A Study Guide to Binding a Halobacterial Luciferase Domain-Containing Protein

The surface that the binder covers is a mixed one: positively charged side chains lie beside histidines, exposed aromatic rings and greasy loop residues. It belongs to a luciferase domain-containing protein from Halobacteria, and the binder is a small protein of three helices. The structures and binding outcomes here are all computational estimates; none has been measured in a laboratory.

Target sequence: MFRPYVENSYPGFPRLGIRMASIEDEVSAWPGIAAEPHRFNGREFTLGAREVGHVHGERLLDIPFAKRIRDVLVEEGEAQEHHVIPESGWISFRIEGDADREHAVWLLRLSYLYNVAILNNQGAADGELDTIDVEQEVASMDLNEDLSAVFDSLRTSQ

Sequence of the first binder: MLSEEWKEIAKYLKKLRKKFENTNPEAVEIADFLISLIRRVEDEEEDPEDIEKLLKKLIKKIKQ

This is the structural model for those sequences.
Amino acid sequence: MFRPYVENSYPGFPRLGIRMASIEDEVSAWPGIAAEPHRFNGREFTLGAREVGHVHGERLLDIPFAKRIRDVLVEEGEAQEHHVIPESGWISFRIEGDADREHAVWLLRLSYLYNVAILNNQGAADGELDTIDVEQEVASMDLNEDLSAVFDSLRTSQ
Amino acid sequence: MLSEEWKEIAKYLKKLRKKFENTNPEAVEIADFLISLIRRVEDEEEDPEDIEKLLKKLIKKIKQ
């Protein structure tokens, strides 16, 4: 876990730019993540050859989920159908304000942990990912039953 | 398992992407999405019927 709060020198001083200043800053700190430029003033996050997701100006998040995971997320209102390719496993999520930013990170974390699990199953995970206990990390996300079931089914079937 | 037709479509999309990479970012974005969808079918992350239907619709539009 990224340090949740970097100590400031003065009690009561507002934490400006330290607490999750941007989605890019938070996600880029995750083990194995590479952050690269993406079109339309965006940033793309990858784990090896697998895309975890990308943002456009931190206003629109696109994530490629396994289709069954995407279906649950969309049905439950946690994300929207992709704005260009609604038939696919991609989701879109519009980001307006801090609550949406927190949810965007939650969605990216879900994608990240899924991709870590897949890389582990394929024997393709770098040693940097050894610090990630996928089962424990997912448990801390408090997924509802439907999402938990489909996530667990897909990550263990590989 | 992707058919040879899907692999040829992916090869064509990569050529199209390279043709427009400096002149038409919207075309590049769409090409990248389509290329990723083809690869994701192999990984069982997309429904192959949905992706086949989408690709056939797009090919029909391109041939106009």

In the model of this first binder, helix 2 does most of the work. Its Glu29 and Asp32 form salt bridges with the target's Arg39, Pro25 and Glu26 rest against the target's Phe40, and Phe33 meets the target's His54, His82, Ile85 and Trp90. The loop after helix 2 brings Glu45 to the target's Arg50 and Glu46 to the target's Ser88 and Gly89. This binder is the first current lead, and each mutant below is compared with the lead of its moment.

1. What happens when Glu46, in the loop between helices 2 and 3, is replaced by asparagine (E46N)? Predicted binding is reduced, and the current lead stays. In the lead, Glu46 touches the target's Ser88 and hydrogen-bonds to the backbone of the target's Gly89. The mutant has no reliably modelled placement on the target, so its new contacts cannot be read. Asparagine is shorter than glutamate, and lost reach is a possible reason.

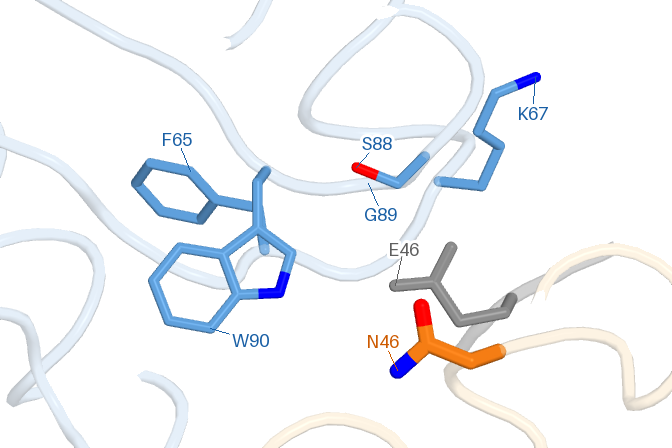
Close-up of E46N, with the old side chain in gray, the new one in orange and target residues Phe65, Lys67, Ser88, Gly89 and Trp90 in blue. These views use one predicted model apiece and draw its polar contacts as dashes; the description keeps to bonds found in a majority of the models.

2. What if glycine takes the place of both Glu29, on helix 2, and Glu46, in the loop (E29G/E46G)? Predicted binding is greatly reduced, so the lead is kept. Glu29 had offered the target a hydrogen bond to His38, a salt bridge with Arg39 and contact with Phe40, while Glu46 had reached Ser88 and Gly89. Glycine has no side chain with which to replace any of this, which probably matters, but the pair cannot show which loss weighs more. Again the mutant's placement is too uncertain to read.

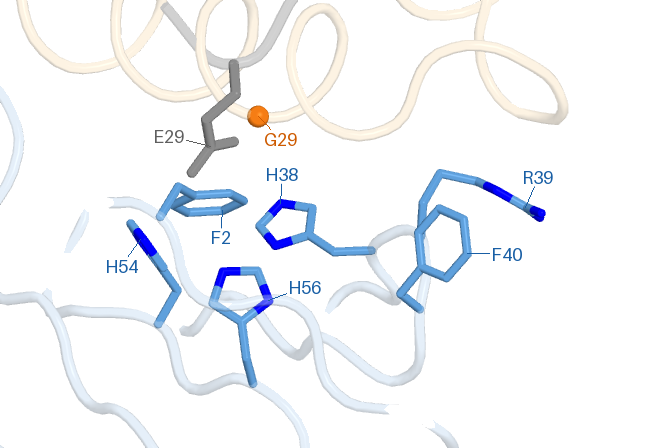
Close-up of E29G, with target residues Phe2, His38, Arg39, Phe40, His54 and His56.

3. How does the binder respond when Asp43, near the end of helix 2, becomes tryptophan and Glu46 becomes leucine (D43W/E46L)? Predicted binding is greatly reduced, and the lead does not change. Asp43 has no steady contact with the target at this stage, whereas Glu46 has its hydrogen bond to the backbone of the target's Gly89. Leucine's side chain cannot form that bond, a likely part of the cost. The tryptophan's share is unknown, since the two replacements came together and the model gives no dependable view of either.

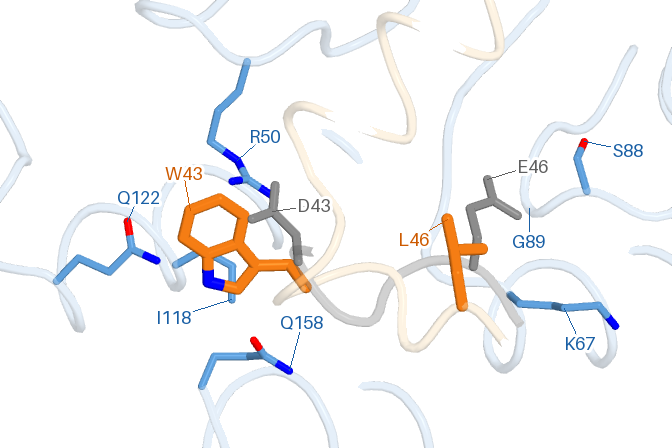
Close-up of D43W/E46L, with target residues Arg50, Lys67, Ser88, Gly89, Ile118, Gln122 and Gln158.

4. Can Glu46 be exchanged for aspartate, which carries the same charge (E46D)? Predicted binding is greatly reduced, and the lead remains in place. The contacts at stake are again those with the target's Ser88 and Gly89, and the mutant's own contacts cannot be trusted. Because the charge is kept, the shorter side chain is the likelier reason. Why aspartate fares worse than asparagine did here is not explained by the contacts.

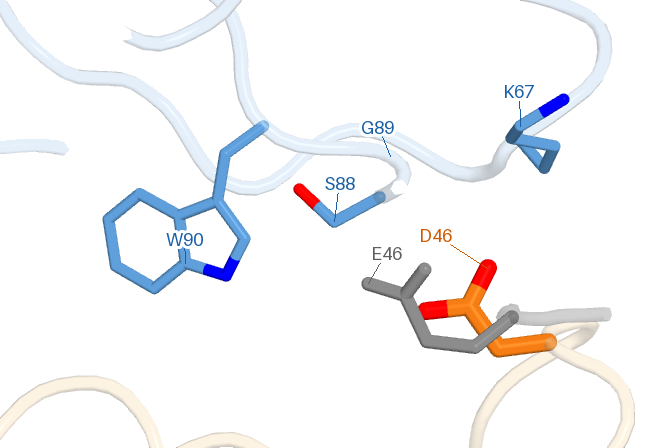
Close-up of E46D, with target residues Lys67, Ser88, Gly89 and Trp90.

5. And if the neighbouring loop residue, Glu45, is replaced by glycine (E45G)? Predicted binding is greatly reduced; the lead holds. Glu45 forms a salt bridge with the target's Arg50, and its backbone hydrogen-bonds with the backbone of the target's Lys67. Glycine leaves no side chain to meet the target, a plausible reason for the loss, though no firm placement of the mutant is available to check it.

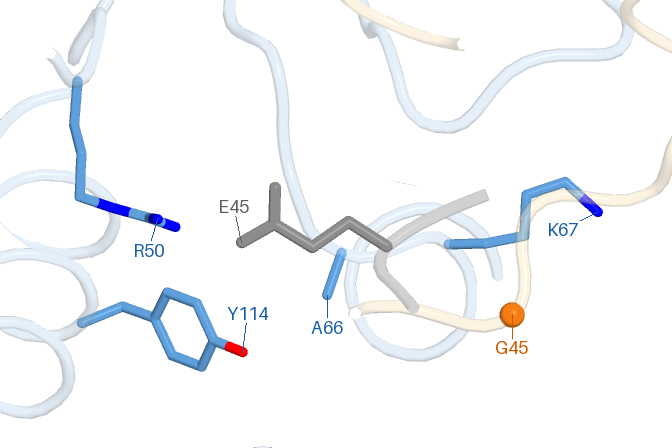
Close-up of E45G, with the mutant laid onto the earlier design's placement and target residues Arg50, Ala66, Lys67 and Tyr114.

6. What follows when Phe33, in the middle of helix 2, becomes leucine and Leu58, on helix 3, becomes tyrosine (F33L/L58Y)? Predicted binding is greatly improved, and this mutant becomes the current lead. Leu33 keeps the target's His82, Ile85 and Trp90, gives up His54, gains Val84, and adds a hydrogen bond from its backbone to Trp90. Position 58 previously had no steady contact; Tyr58 now touches the target's Ile85 and Glu87 and hydrogen-bonds to Glu87. Tyrosine pairs an aromatic ring with a polar group, which may suit that greasy and acidic pair. The whole binder also shifts, so neither replacement can claim the gain.

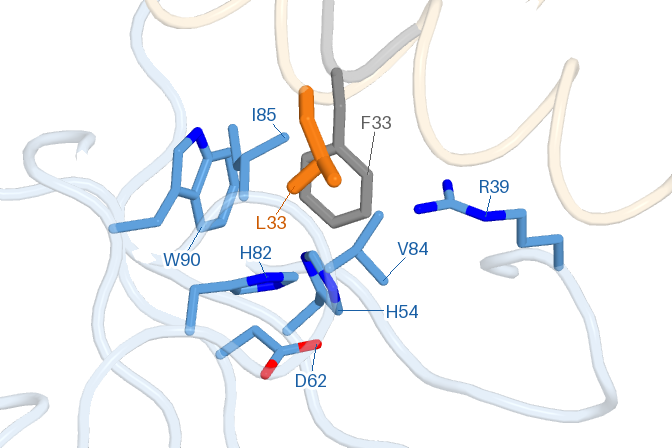
Close-up of F33L, with target residues Arg39, His54, Asp62, His82, Val84, Ile85 and Trp90.

7. Starting from the new lead, what do asparagine at Asp43 and alanine at Glu45 do together (D43N/E45A)? Predicted binding is reduced, and the lead stays as it was. Both acids had formed salt bridges with the target's Arg50, and Asp43 had also hydrogen-bonded to the target's Gln122. Asn43 now only touches the target's Ile118, and Ala45 keeps just the contact with Tyr114. Leaving Arg50 without either acidic partner is a likely reason, though the two losses cannot be separated.

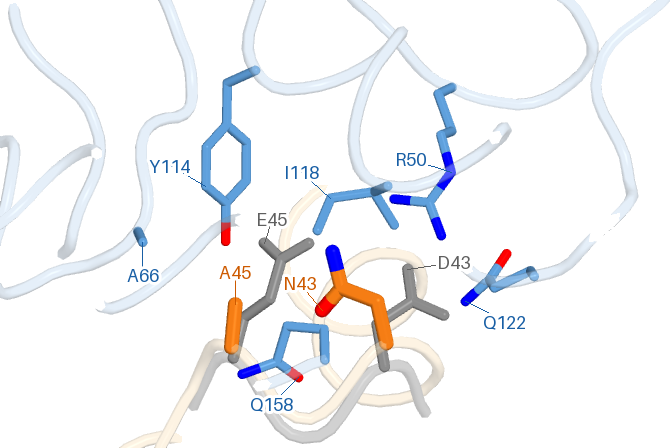
Close-up of D43N/E45A, with target residues Arg50, Ala66, Tyr114, Ile118, Gln122 and Gln158.

8. What does trimming Val28, on helix 2, to alanine do (V28A)? Predicted binding is improved, and the mutant becomes the current lead. Val28 made only slight contact with the target's Arg39, and Ala28 rests against it more fully. Nearby, the binder's Glu21 gains a salt bridge with Arg39, and Glu29 trades a hydrogen bond to the target's His83 for one to His38. The smaller side chain may leave more room for these acids, although Arg40 of the binder loses its contact with the target's Pro64.

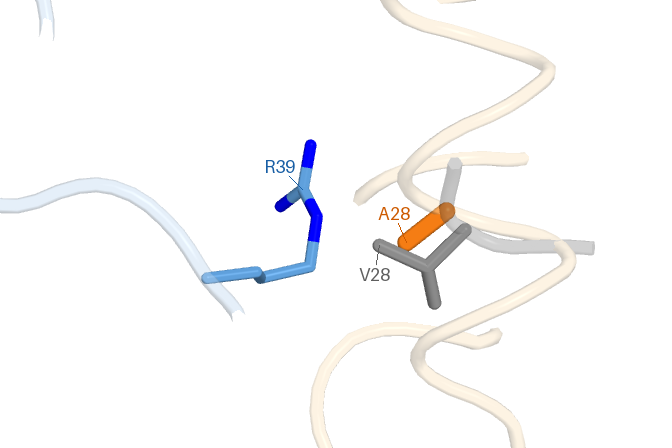
Close-up of V28A, with target residue Arg39.

9. Suppose Ala28 now becomes tyrosine while Arg40, further along helix 2, becomes isoleucine (A28Y/R40I). Does the binder change? Predicted binding is essentially unchanged, so the lead is retained. Tyr28 still touches the target's Arg39, but the salt bridge from Glu21 and the hydrogen bond from Glu29 to His38 disappear. Arg40 had sat near the target's Arg50, a like charge, and against Phe65; Ile40 touches Ala66 instead. Relief from that repulsion may offset the losses, but the pair leaves this open.

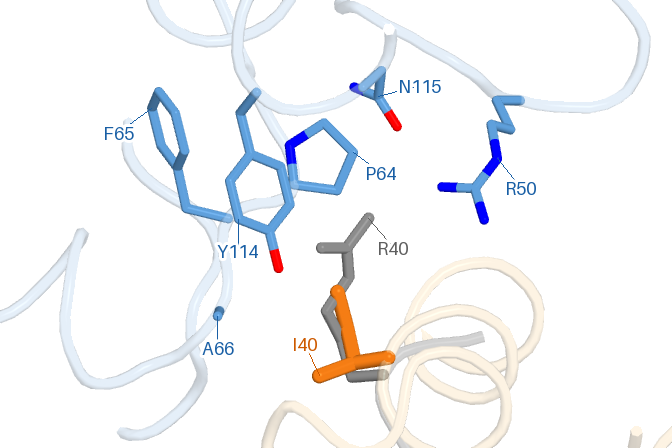
Close-up of R40I, with target residues Arg50, Pro64, Phe65, Ala66, Tyr114 and Asn115.

10. What is the effect of tyrosine at Glu29 together with lysine at Tyr58 (E29Y/Y58K)? Predicted binding is greatly reduced, and the lead is unchanged. Glu29 had hydrogen-bonded to the target's His38 and His54 and formed a salt bridge with Arg39; Tyr29 merely touches Arg39 and Phe40. Lys58 exchanges Tyr58's contacts with the target's Ile85 and Glu87 for contact with Val84 and a hydrogen bond to its backbone. Losing the negative charge beside Arg39 probably hurts, but the lysine may share the blame.

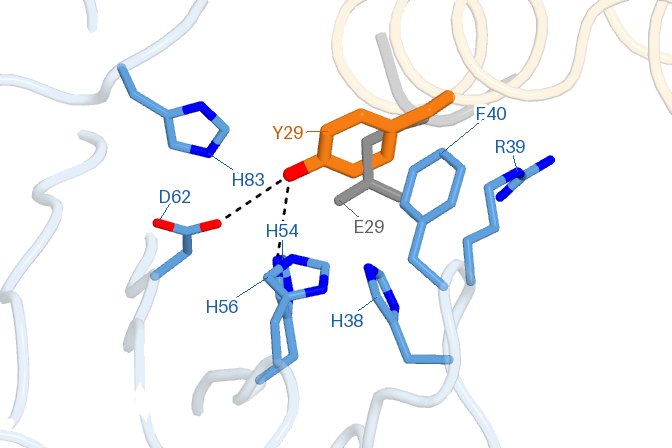
Close-up of E29Y, with target residues His38, Arg39, Phe40, His54, His56, Asp62 and His83.

11. Would it matter if two acids on helix 2 changed only in length, Glu29 to aspartate and Asp43 to glutamate (E29D/D43E)? Predicted binding is reduced, and the lead is not replaced. Asp29 keeps the salt bridge with the target's Arg39 and the contact with Phe40 but loses His38 and His54. Glu43 keeps its salt bridge with the target's Arg50 and loses the hydrogen bond to Gln122. Charge is preserved at both places, so side-chain length is a likely factor, without showing at which position.

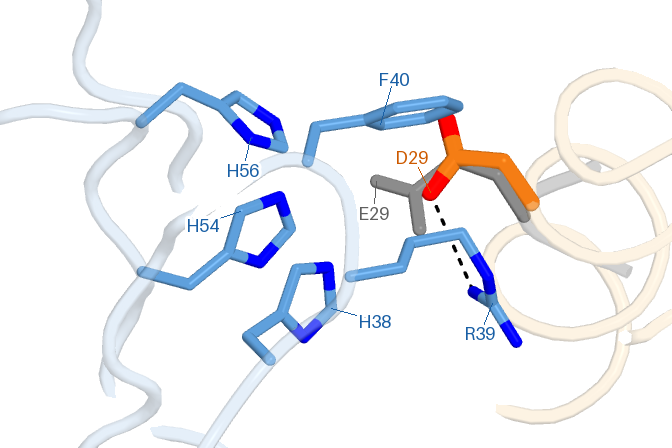
Close-up of E29D, with target residues His38, Arg39, Phe40, His54 and His56.

12. What comes of replacing Ser36, on helix 2, with valine (S36V)? Predicted binding is improved, and the mutant takes over as the current lead. Ser36 touches only the target's Trp90, while Val36 touches both Trp90 and Pro64. A larger, nonpolar side chain plausibly suits these two greasy neighbours better than a small polar one. Elsewhere, the binder's Arg40 regains Pro64, and its Glu44 gains a salt bridge with the target's Arg50.

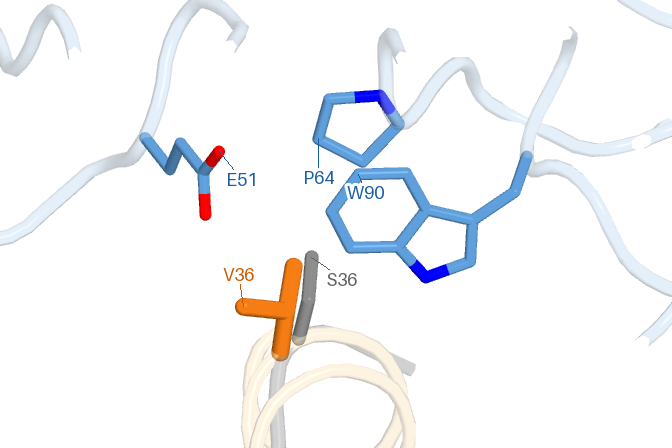
Close-up of S36V, with target residues Glu51, Pro64 and Trp90.

13. What if aspartate replaces both Glu29 and Arg40 on helix 2 (E29D/R40D)? Predicted binding is greatly reduced, and the lead survives. Asp29 holds on to the salt bridge with the target's Arg39 but not to His38, His54 or Phe40. Arg40 had hydrogen-bonded to the backbone of the target's Pro64; Asp40 makes only faint contact with Phe65 and Ala66, and no salt bridge with the target's Arg50 appears. The shorter side chains may reach too little of the target. The binder also shifts, which blurs the share of each replacement.

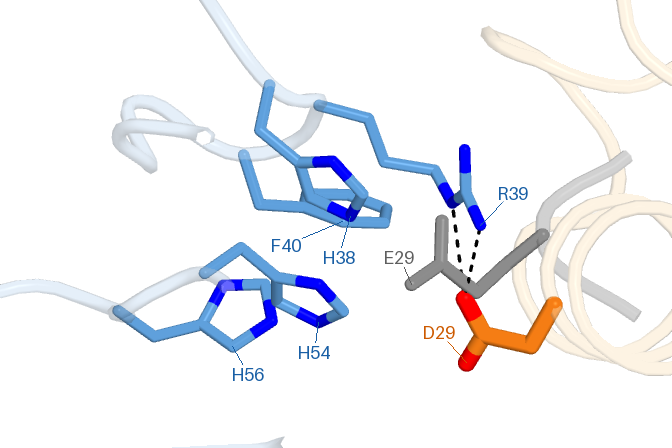
Close-up of E29D in the E29D/R40D mutant, with target residues His38, Arg39, Phe40, His54 and His56.

14. Do two conservative replacements on helix 2, Leu37 to methionine and Arg39 to lysine, alter the outcome (L37M/R39K)? Predicted binding holds steady, and the lead is kept. Met37 retains the target's Trp90 and adds Pro64, while residue 39 of the binder makes only slight contact with the target's Ala49 before and after. Both replacements preserve the general chemistry, nonpolar in one case and positive in the other, which may be why little changes.

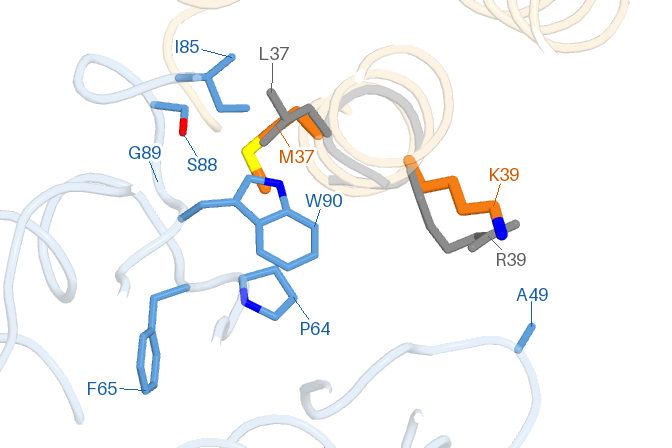
Close-up of L37M/R39K, with target residues Ala49, Pro64, Phe65, Ile85, Ser88, Gly89 and Trp90.

15. What happens when the binder's Arg39 becomes glutamine and Glu45, in the loop, becomes threonine (R39Q/E45T)? Predicted binding is improved, and this mutant becomes the current lead. Gln39 rests against the target's Arg50, where the binder's arginine had made only slight contact with Ala49. Thr45 gives up a hydrogen bond to the target's Ser157 but gains one to Tyr114, along with contact with Tyr114 and Leu154. Removing a positive charge near the target's Arg50 may help, yet the two replacements remain unseparated.

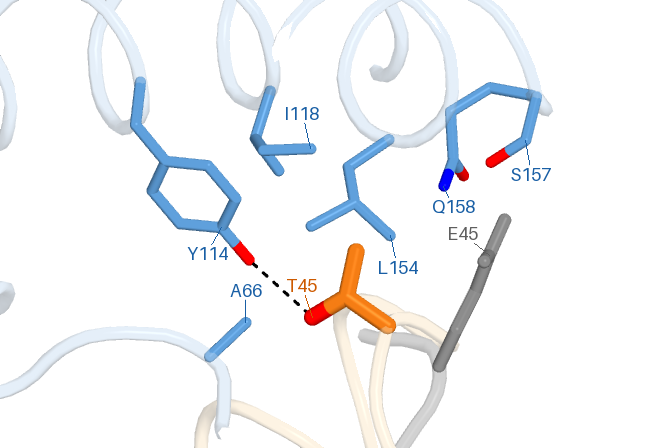
Close-up of E45T, with target residues Ala66, Tyr114, Ile118, Leu154, Ser157 and Gln158.

16. How does helix 3 tolerate asparagine in place of Leu54 (L54N)? Predicted binding is greatly reduced, and the lead stands. Leu54 touches the target's Glu87 and Ser88; Asn54 touches Ile85 and hydrogen-bonds to the backbone of Glu87. Swapping a greasy side chain for a polar one is a possible reason, but these contacts do not fully explain so large a drop. Contacts from the binder's Leu33, Gln39 and Arg40 are lost as well.

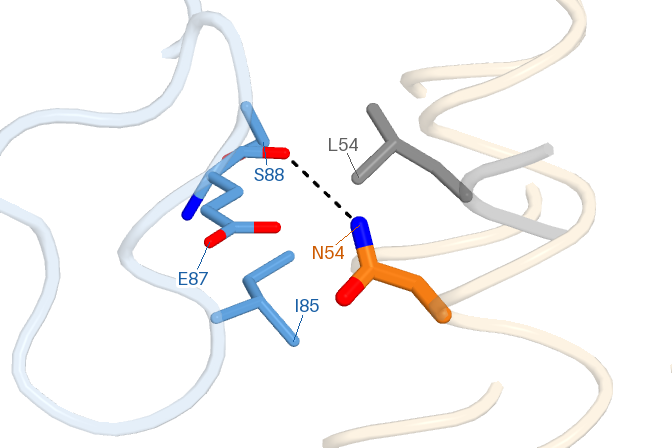
Close-up of L54N, with target residues Ile85, Glu87 and Ser88.

17. What do glutamine at Arg40 and lysine at Tyr58 do in combination (R40Q/Y58K)? Predicted binding is reduced, and the lead remains. Gln40 hydrogen-bonds to the backbone of the target's Phe65, where Arg40 had bonded to that of Pro64 and touched Ala66. Lys58 still touches the target's Ile85 and forms a salt bridge with Glu87, but the aromatic ring is gone, a possible reason for the loss. The binder's Asp43 also loses Tyr114 and Ile118, and the pair cannot be untangled.

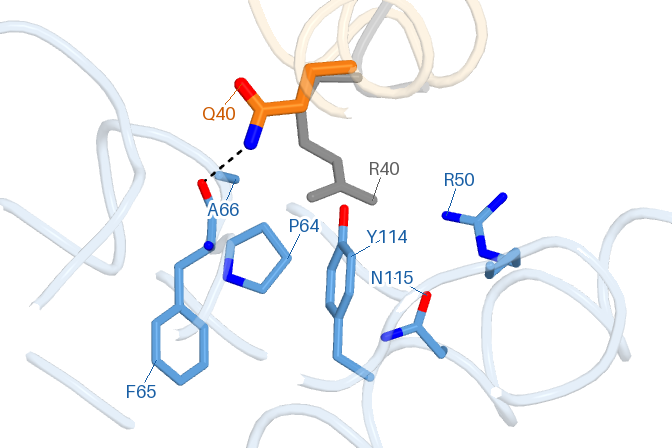
Close-up of R40Q, with target residues Arg50, Pro64, Phe65, Ala66, Tyr114 and Asn115.

18. What if Arg17, on helix 1, is replaced by glutamate (R17E)? Predicted binding is unchanged, and the lead stays. Arg17 sits near the target's Arg39, a like charge, and Glu17 forms a salt bridge with it instead. At the same time, the binder's Glu21 loses its own salt bridge with Arg39. One acid appears to take over from another, which may explain the even result.

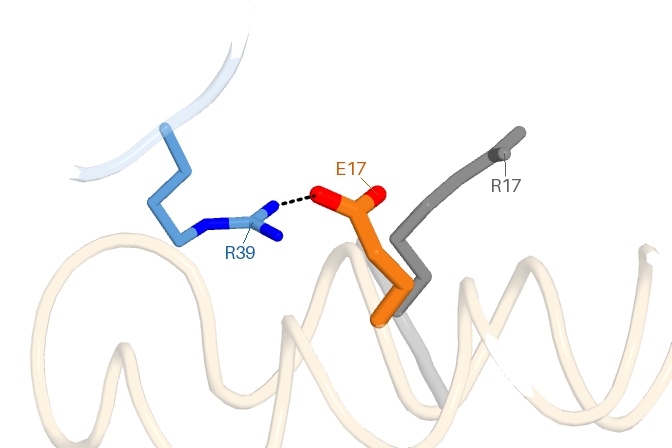
Close-up of R17E, with target residue Arg39.

The overall best is therefore the R39Q/E45T mutant, which also carries F33L/L58Y, V28A and S36V. Its predicted binding is far better than that of the first binder.

Sequence of the best design: MLSEEWKEIAKYLKKLRKKFENTNPEAAEIADLLIVLIQRVEDETEDPEDIEKLLKKYIKKIKQ

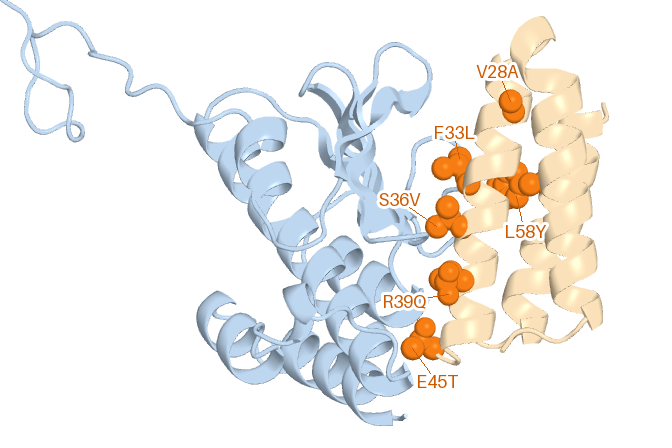
The whole complex of the best design, with the target in pale blue, the binder in pale orange and the side chains that differ from the first binder as orange spheres.

What does this target want from a binder? The predictions favor acids on helix 2 facing its positive patch. Glu29 serves the target's His38 and Arg39, and every replacement tried there, including the shorter aspartate, goes with reduced predicted binding, though always alongside a second change. Asp43 serves the target's Arg50, with the same caution. At position 28, alanine is favored over valine beside Arg39.

The target's greasy patch, around Pro64, Ile85 and Trp90, favors nonpolar side chains on helix 2: valine at 36 and leucine at 33 and 37, with methionine at 37 apparently tolerated. On helix 3, leucine at 54 is strongly favored over asparagine. Tyrosine at 58 suits Ile85 and Glu87, and lysine there accompanies losses, but position 58 was never tested alone.

In the loop, glutamate at 46 is the safest choice, since shorter asparagine and aspartate each lower predicted binding on their own. Position 45 needs a side chain: glycine alone is costly, while threonine does well in company with glutamine at 39. Arginine at 40 is less settled, because its replacements were all paired and their outcomes varied. The things to avoid are glycine in the contact loop, shortened acids at 29 and 46, and polar side chains where the target offers a greasy surface.